# Fitting a minibinder to an NADH:ubiquinone oxidoreductase subunit

How can a small protein cover oily side chains without cutting nearby charges off from water and leaving them unpaired? That is the problem at this site, which spans helices, strands and loops of the NADH:ubiquinone oxidoreductase 30kDa subunit domain-containing protein from Halarcobacter anaerophilus.

Target sequence: MEKIEVNIDEVKNKIKEFYKPDLWHFVCLNANDIEGTCKLQWIFSKYEEKENFTVFECDVAFNATVPTITDIIPSAIMSEMEIVDLFGLKIQTIKKGLYLDETSQQTPLKEKNGN

Starting binder, 68 residues: NEEKGEKLIKKAYEEVLEMIKEKDLYDSSVLFYAKKKYQRALQLFRKGVSLDKAINYFKKSIELYLEQ

Predicted starting complex, target first:
Amino acid sequence: MEKIEVNIDEVKNKIKEFYKPDLWHFVCLNANDIEGTCKLQWIFSKYEEKENFTVFECDVAFNATVPTITDIIPSAIMSEMEIVDLFGLKIQTIKKGLYLDETSQQTPLKEKNGN
Amino acid sequence: NEEKGEKLIKKAYEEVLEMIKEKDLYDSSVLFYAKKKYQRALQLFRKGVSLDKAINYFKKSIELYLEQ
Repeated sequence: MEKIEVNIDEVKNKIKEFYKPDLWHFVCLNANDIEGTCKLQWIFSKYEEKENFTVFECDVAFNATVPTITDIIPSAIMSEMEIVDLFGLKIQTIKKGLYLDETSQQTPLKEKNGN
Repeated sequence: NEEKGEKLIKKAYEEVLEMIKEKDLYDSSVLFYAKKKYQRALQLFRKGVSLDKAINYFKKSIELYLEQ
């Protein structure tokens, strides 16, 4: 297992450079509360050596905004939504994803525009 | 009650591991993910999420992971 410590501002670019979908399987984004700090882990497994894990680690305050990687790795949406729901972390959304009632709970008001 | 719920979540985990073996999907990343989601399901249940929702969270997470 290789652990790569990154700053929150650089993690998306580092993952872009690292991620090759034919070589690396994105396992999940994991989050833990470590004494009031949120430890984030983007976890990858190598297809040729499935026990070969690479983990990008970042510590953030719970009021920080975390970049989404769903534009690079669409399957990350599951982990990102879970972390928002479980930890109240804010994750930047690049695309307006309409996940039925779960995402509508994050919109305090109905459609305002009357369009 | 609580001990019963946790045993049922563990039973669901064991059933998923058996299904993974039967489908010949038994590898380190699948096992790692399944264990993480099992531990998360336990955490959700301990925090007051209903048993049915915790088990569904776990099983659905695995199904989606295996579908890619």

Every structure and outcome here is a computed prediction, not a laboratory measurement. Each mutant is made from the running best and compared with it, beginning with the starting binder, which has no reliably predicted placement on the target. Edited residues always belong to the binder.

## The binder's second and third helices

Q: What does tryptophan in place of Phe32, in the second helix, do?

A: It is predicted to be neutral and is not kept. The larger ring leaves the binder's placement unresolved, so there are no contacts to compare.

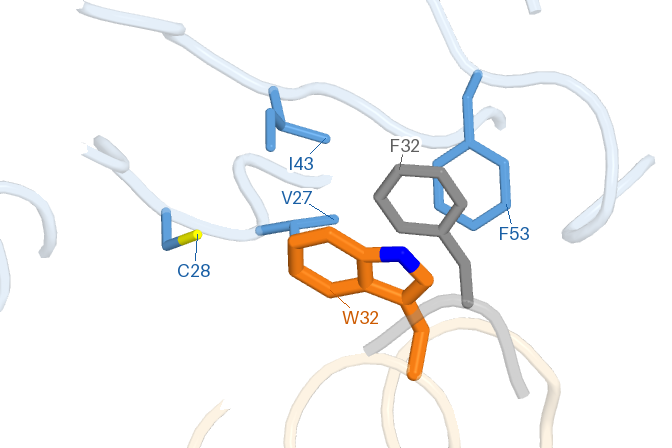
Tryptophan in place of Phe32 near target Val27, Ile43 and Phe53, with the old side chain gray, the new one orange and target residues blue. Here and below, any dashes link polar atoms that lie close in one sampled model; the discussion ignores those that don't recur across predictions.

Q: What about leucine in place of Phe32, with glutamate in place of Asp52 in the third helix?

A: This too is predicted to be neutral. Removing the ring and lengthening the acid yields no dependable complex, and the starting binder stays.

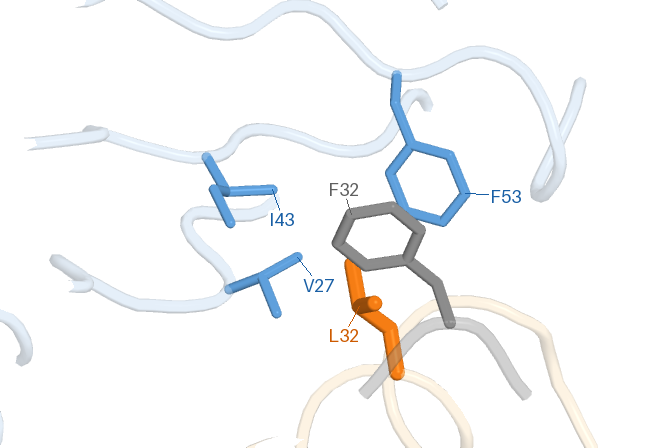
Leucine in place of Phe32, with target Val27, Ile43 and Phe53.

Q: How does arginine in place of Tyr33 fare with alanine in place of Leu64?

A: The pair is predicted to be deleterious and is dropped. Each helix gives up hydrophobic surface, which may matter, but neither design is placed firmly enough to show it.

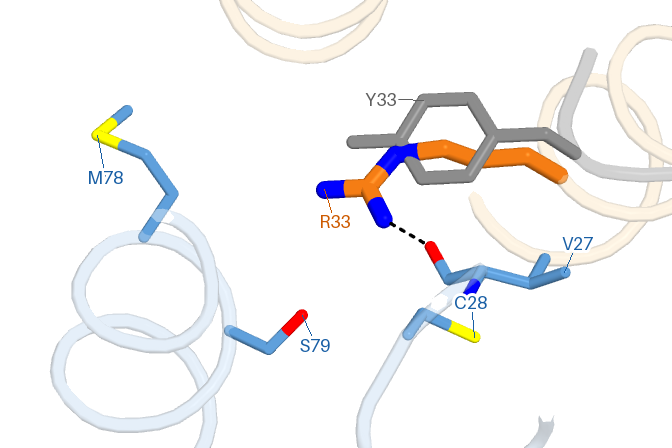
Arginine in place of Tyr33, with target Val27, Cys28, Met78 and Ser79.

Q: What follows from alanine in place of Ser28, tryptophan in place of Phe32 and lysine in place of Leu44, all in the second helix?

A: The mutant is predicted to be deleterious and is discarded. Tryptophan alone is neutral, so suspicion falls on the other edits or the combination. No trustworthy contacts settle the matter.

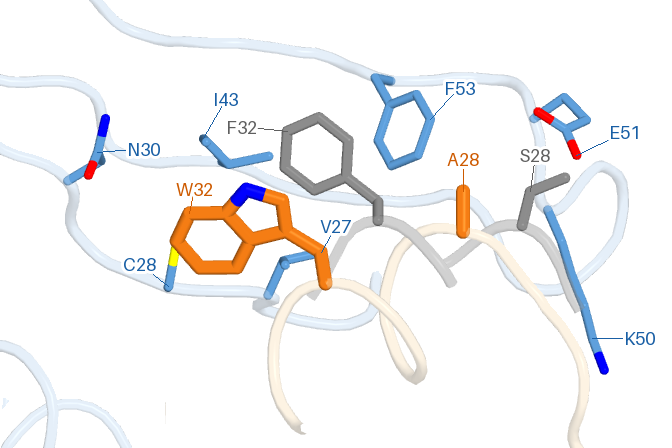
Tryptophan in place of Phe32 and alanine in place of Ser28, with target Val27, Ile43, Lys50 and Phe53.

Q: Does histidine in place of Tyr65, in the third helix, change anything?

A: It is predicted to be neutral and is left behind. With the smaller, more polar ring, the binder still has no settled position.

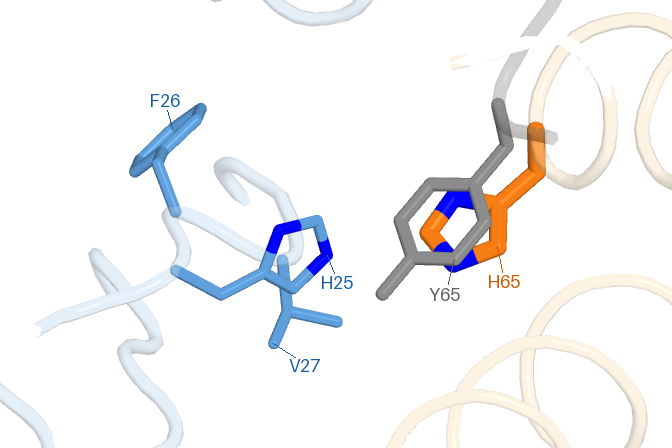
Histidine in place of Tyr65, with target His25, Phe26 and Val27.

Q: And phenylalanine in place of neighbouring Leu64?

A: This edit is predicted to be beneficial and gives a new running best. The binder now takes a defined position, with Phe64 against target Met78. A broad aromatic face plausibly suits methionine's flexible, sulfur-containing side chain better than leucine does.

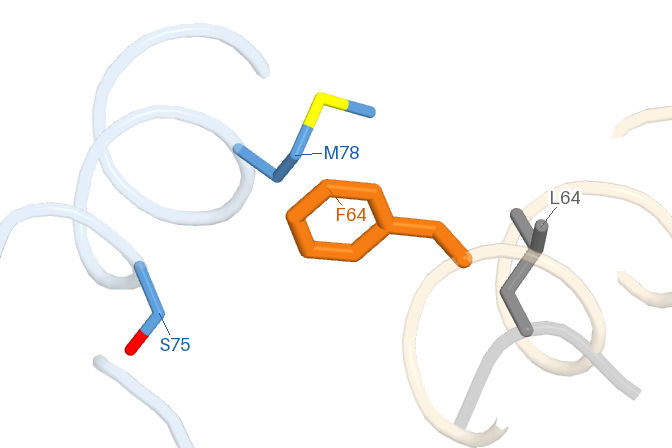
Phenylalanine in place of Leu64, with target Ser75 and Met78.

## Along the target's loops

Q: What comes of valine in place of Leu44 and glutamine in place of Lys53, in the second and third helices respectively?

A: Together they are predicted to be beneficial, and both are kept. Leu44 rests on target Pro108 and Leu109, whereas valine rests on Leu86 and Leu109. Position 53 trades a salt bridge with target Asp101 for hydrogen bonds to the Tyr99 backbone and Ser104, plus packing on Leu100. An amide, able to donate and accept hydrogen bonds, may suit this loop.

Elsewhere, binder Lys47 reaches target Pro108, binder Phe64 and Gln68 reach target Ser75, and binder Phe32 leaves target Met1. Neither edit can claim the gain alone.

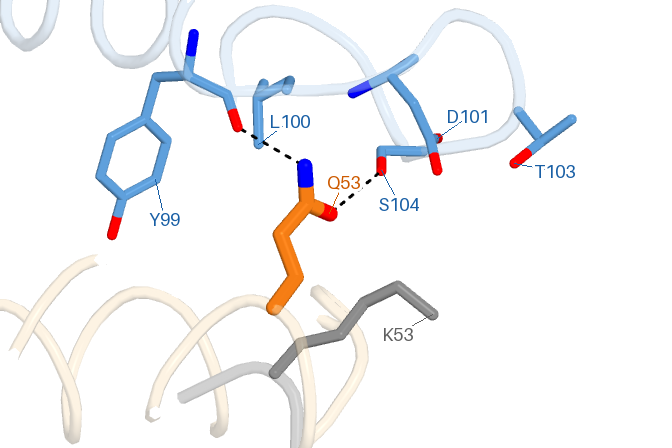
Glutamine in place of Lys53, with target Tyr99, Leu100, Asp101 and Ser104.

Q: What happens with proline in place of Ser28 and leucine in place of Phe64?

A: The result is predicted to be strongly deleterious, and neither edit stays. Ser28 lies against target Lys50 and Glu51, and Phe64 against Ser75 and Met78, but the mutant cannot be placed reliably. Leucine undoes the earlier gain, and proline may also disturb the second helix.

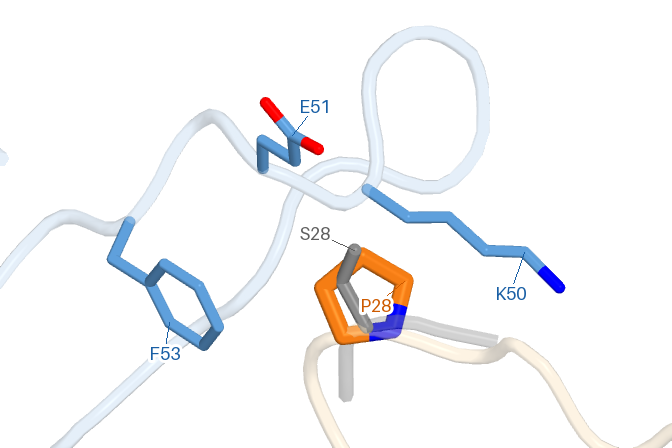
Proline in place of Ser28, with target Lys50, Glu51 and Phe53.

Q: How does arginine in place of Lys47, late in the second helix, compare?

A: It is predicted to be neutral, so lysine remains. Both pack on target Pro108, and arginine adds a hydrogen bond to that residue's backbone and a salt bridge with target Glu111. These may merely replace interactions with water: extra contacts need not improve a design.

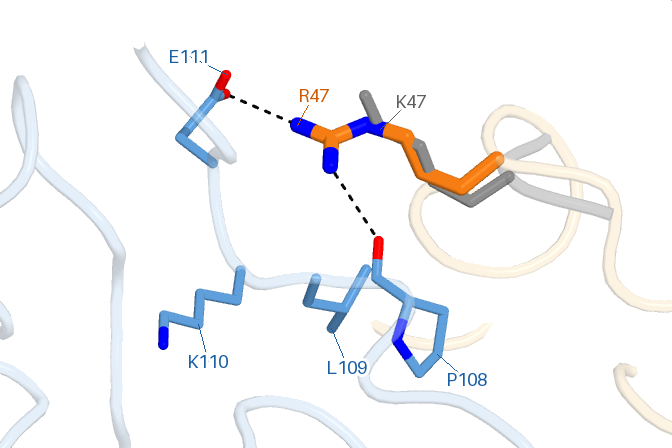
Arginine in place of Lys47, with target Pro108 and Glu111.

Q: What about alanine in place of Ser28 with phenylalanine in place of Tyr33?

A: Removing these second-helix hydroxyls is predicted to be beneficial, and the mutant becomes the running best. Position 28 still meets target Lys50 and Glu51, position 33 still covers target Val27 and Cys28, and binder Phe32 regains target Met1. Alanine's preference for helices or the easier burial of phenylalanine could be responsible, as the contacts change little.

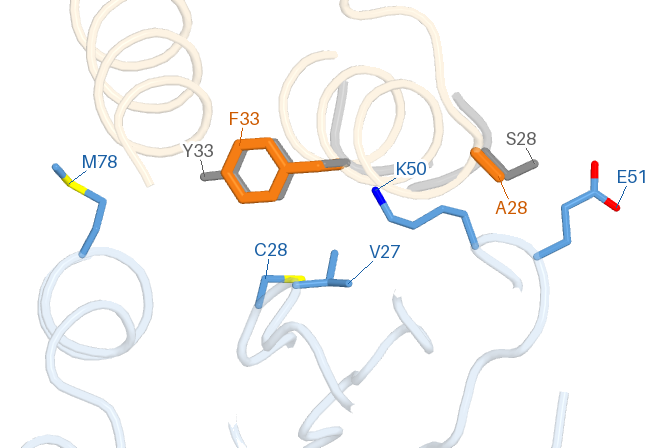
Alanine in place of Ser28 and phenylalanine in place of Tyr33, with target Val27, Cys28, Lys50 and Glu51.

## The target's helical face and its surroundings

Q: What is the effect of alanine in place of Ser29, lysine in place of Arg40 and methionine in place of Tyr65?

A: The trio is predicted to be strongly deleterious and is set aside. The binder loses its defined placement. In the running best, Ser29 only grazes the target, while Tyr65 hydrogen-bonds to target His25 and packs on it and Val27.

Arg40, in the second helix, hydrogen-bonds to target Asn30 and the Ala31 backbone, pairs with Glu82, and lies against Leu86, Phe87 and Leu109. Lysine keeps the charge but probably cannot replace arginine's flat, many-donor tip, though the loss of Tyr65 may matter too.

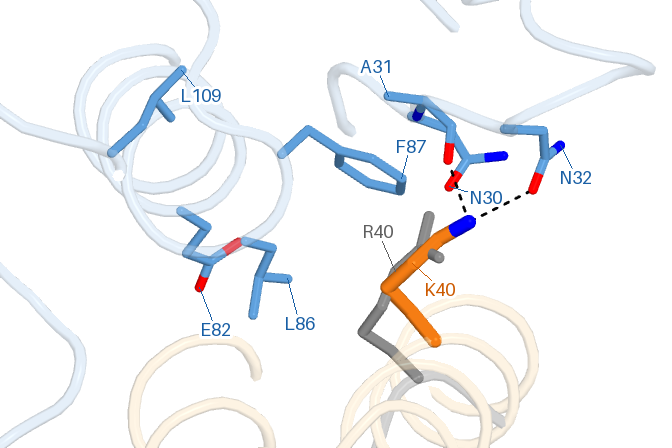
Lysine in place of Arg40, with target Asn30, Ala31, Glu82 and Phe87.

Q: How do arginine in place of Leu25, isoleucine in place of Lys36 and arginine in place of Ser61 fare?

A: They are predicted to be beneficial as a set, and all are carried forward. Loop position 25 has no lasting target contact either way, and second-helix position 36 only brushes the target near Asn30.

In the third helix, Ser61 scarcely reaches target Met78 and Glu82, whereas arginine packs on Met78, hydrogen-bonds to Ser79 and forms a salt bridge with Glu82. Binder Tyr57 also gains contacts with target Glu82 and Leu86. Arginine's reach and charge offer the likeliest explanation, though that edit is not tested alone.

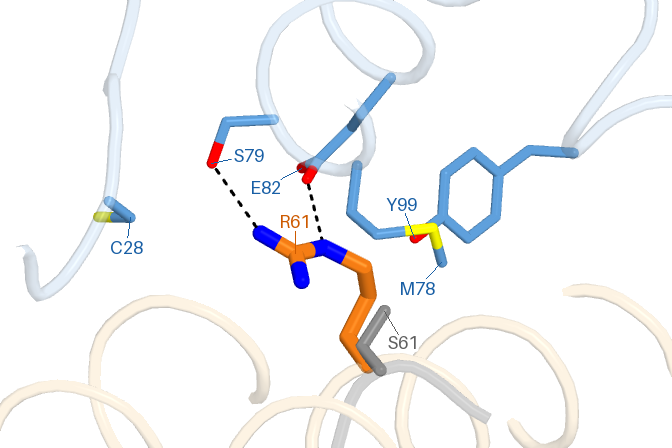
Arginine in place of Ser61, with target Met78, Ser79 and Glu82.

Q: What do serine in place of Ala28 and glutamine in place of Phe64 do?

A: This mutant is predicted to be deleterious and is not adopted. Serine keeps target Lys50 and Glu51 and adds Phe53, while glutamine still touches target Met78. The contacts do not explain the decline, but an amide is plausibly a poorer partner for methionine than a ring.

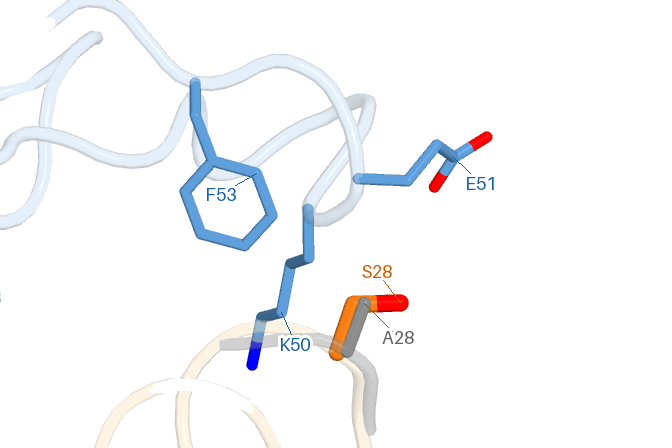
Serine in place of Ala28, with target Lys50, Glu51 and Phe53.

Q: And glutamine in place of loop residue Asp27, with histidine in place of second-helix Lys37?

A: The combination is predicted to be strongly deleterious and is dropped. Asp27's salt bridge with target Lys50 disappears, and Lys37's with target Glu82 becomes a hydrogen bond. New contacts, from binder Ala28 to target Phe53 and binder Gln43 to target Asn32, apparently cannot make up for the lost charge pairing.

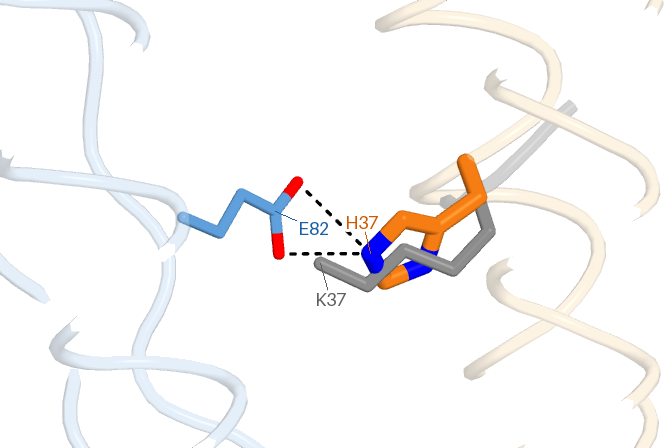
Histidine in place of Lys37, with target Glu82.

Q: What results from phenylalanine in place of Tyr57 and asparagine in place of Lys59, both in the third helix?

A: The edits are predicted to be beneficial, making a new running best. Position 57 gives up target Glu82 and Leu86, keeps its packing on target Tyr99, and gains a hydrogen bond to it through the binder's backbone. Position 59 has no steady partner before or after, and binder Ser29 settles against target Lys50. Perhaps the tyrosine hydroxyl is dispensable because positive side chains already serve Glu82.

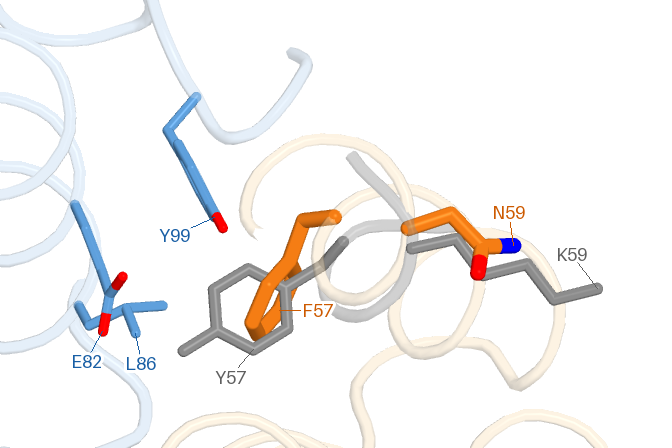
Phenylalanine in place of Tyr57 and asparagine in place of Lys59, with target Glu82, Leu86 and Tyr99.

Q: What about threonine in place of Arg40, with proline in place of loop residue Gly48?

A: The change is predicted to be strongly deleterious, and the running best stands. Threonine retains target Asn30 and Phe87 but loses Ala31, Glu82, Leu86 and Leu109, probably being too short and uncharged. Proline loses glycine's faint contact with target Gln105 and may strain the loop. The binder shifts, pressing its Ile36 against the target's strands while losing contacts with target Lys50, Ser104 and Pro108.

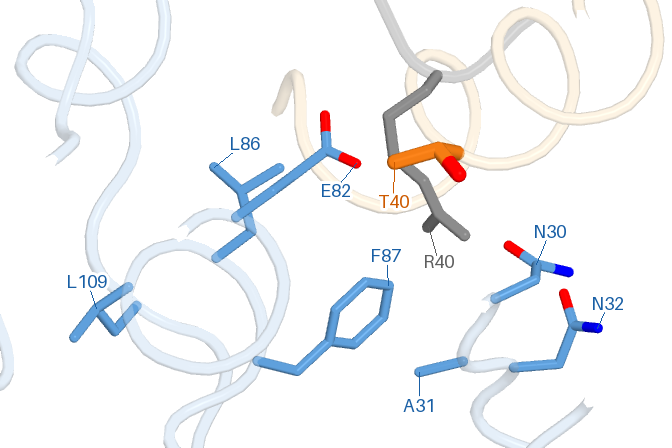
Threonine in place of Arg40, with target Asn30, Glu82, Leu86 and Phe87.

## Around target Val27 and Met78

Q: How does the binder respond to glutamine in place of Asp27, glutamine in place of Phe33 and leucine in place of Tyr65?

A: This mutant is predicted to be strongly deleterious and is discarded. No dependable complex remains. The edits remove the charge paired with target Lys50 and the rings covering target His25, Val27 and Cys28, and any of these losses could contribute.

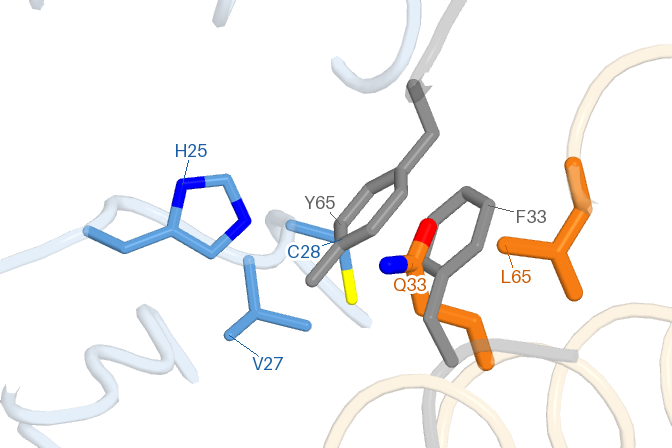
Glutamine in place of Phe33 and leucine in place of Tyr65, with target His25, Val27 and Cys28.

Q: What happens with valine in place of Phe33 and leucine in place of Phe64?

A: The pair is predicted to be strongly deleterious and is not kept. Valine holds target Val27 but loses Cys28, and leucine holds target Met78 but loses Ser75. Binder Ser29, Phe57 and Gln68 lose contacts too. Both replacements are hydrophobic, which suggests that size and shape also count.

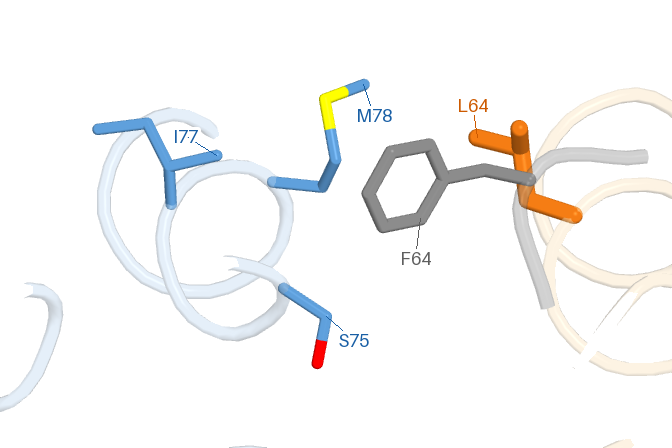
Leucine in place of Phe64, with target Ser75, Ile77 and Met78.

## The whole interface

The overall best is the mutant that introduces Phe57 and Asn59. It also carries Arg25, Ala28, Phe33, Ile36, Val44, Gln53, Arg61 and Phe64. It has a confidently modelled interface and is predicted to be far better than the start.

Final binder: NEEKGEKLIKKAYEEVLEMIKEKDRYDASVLFFAKIKYQRALQVFRKGVSLDQAINFFNKRIEFYLEQ

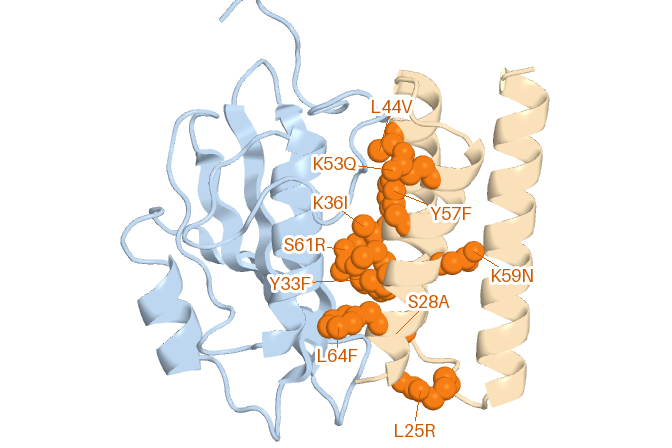
The final complex, with the target pale blue, the binder pale orange and side chains that differ from the start as orange spheres.

The predictions favor aromatic rings over the target's nonpolar patches. Binder Phe64 on target Met78 has the clearest support, since that edit is tested alone. Binder Phe33 and Tyr65 cover the strand around target Val27, Phe32 meets target Ile43 and Phe53, and Phe57 meets target Tyr99.

They also favor matched charges: binder Lys37, Arg40 and Arg61 around target Glu82, and binder Asp27 opposite target Lys50. At the edges, the favored design has a small Ala28, a compact hydrophobic Val44 and a hydrogen-bonding Gln53. Although most evidence comes from combined edits, the predictions argue against giving up the rings at 33 and 64, replacing Arg40, removing the charges at 27 and 37, or putting proline at 28 or 48.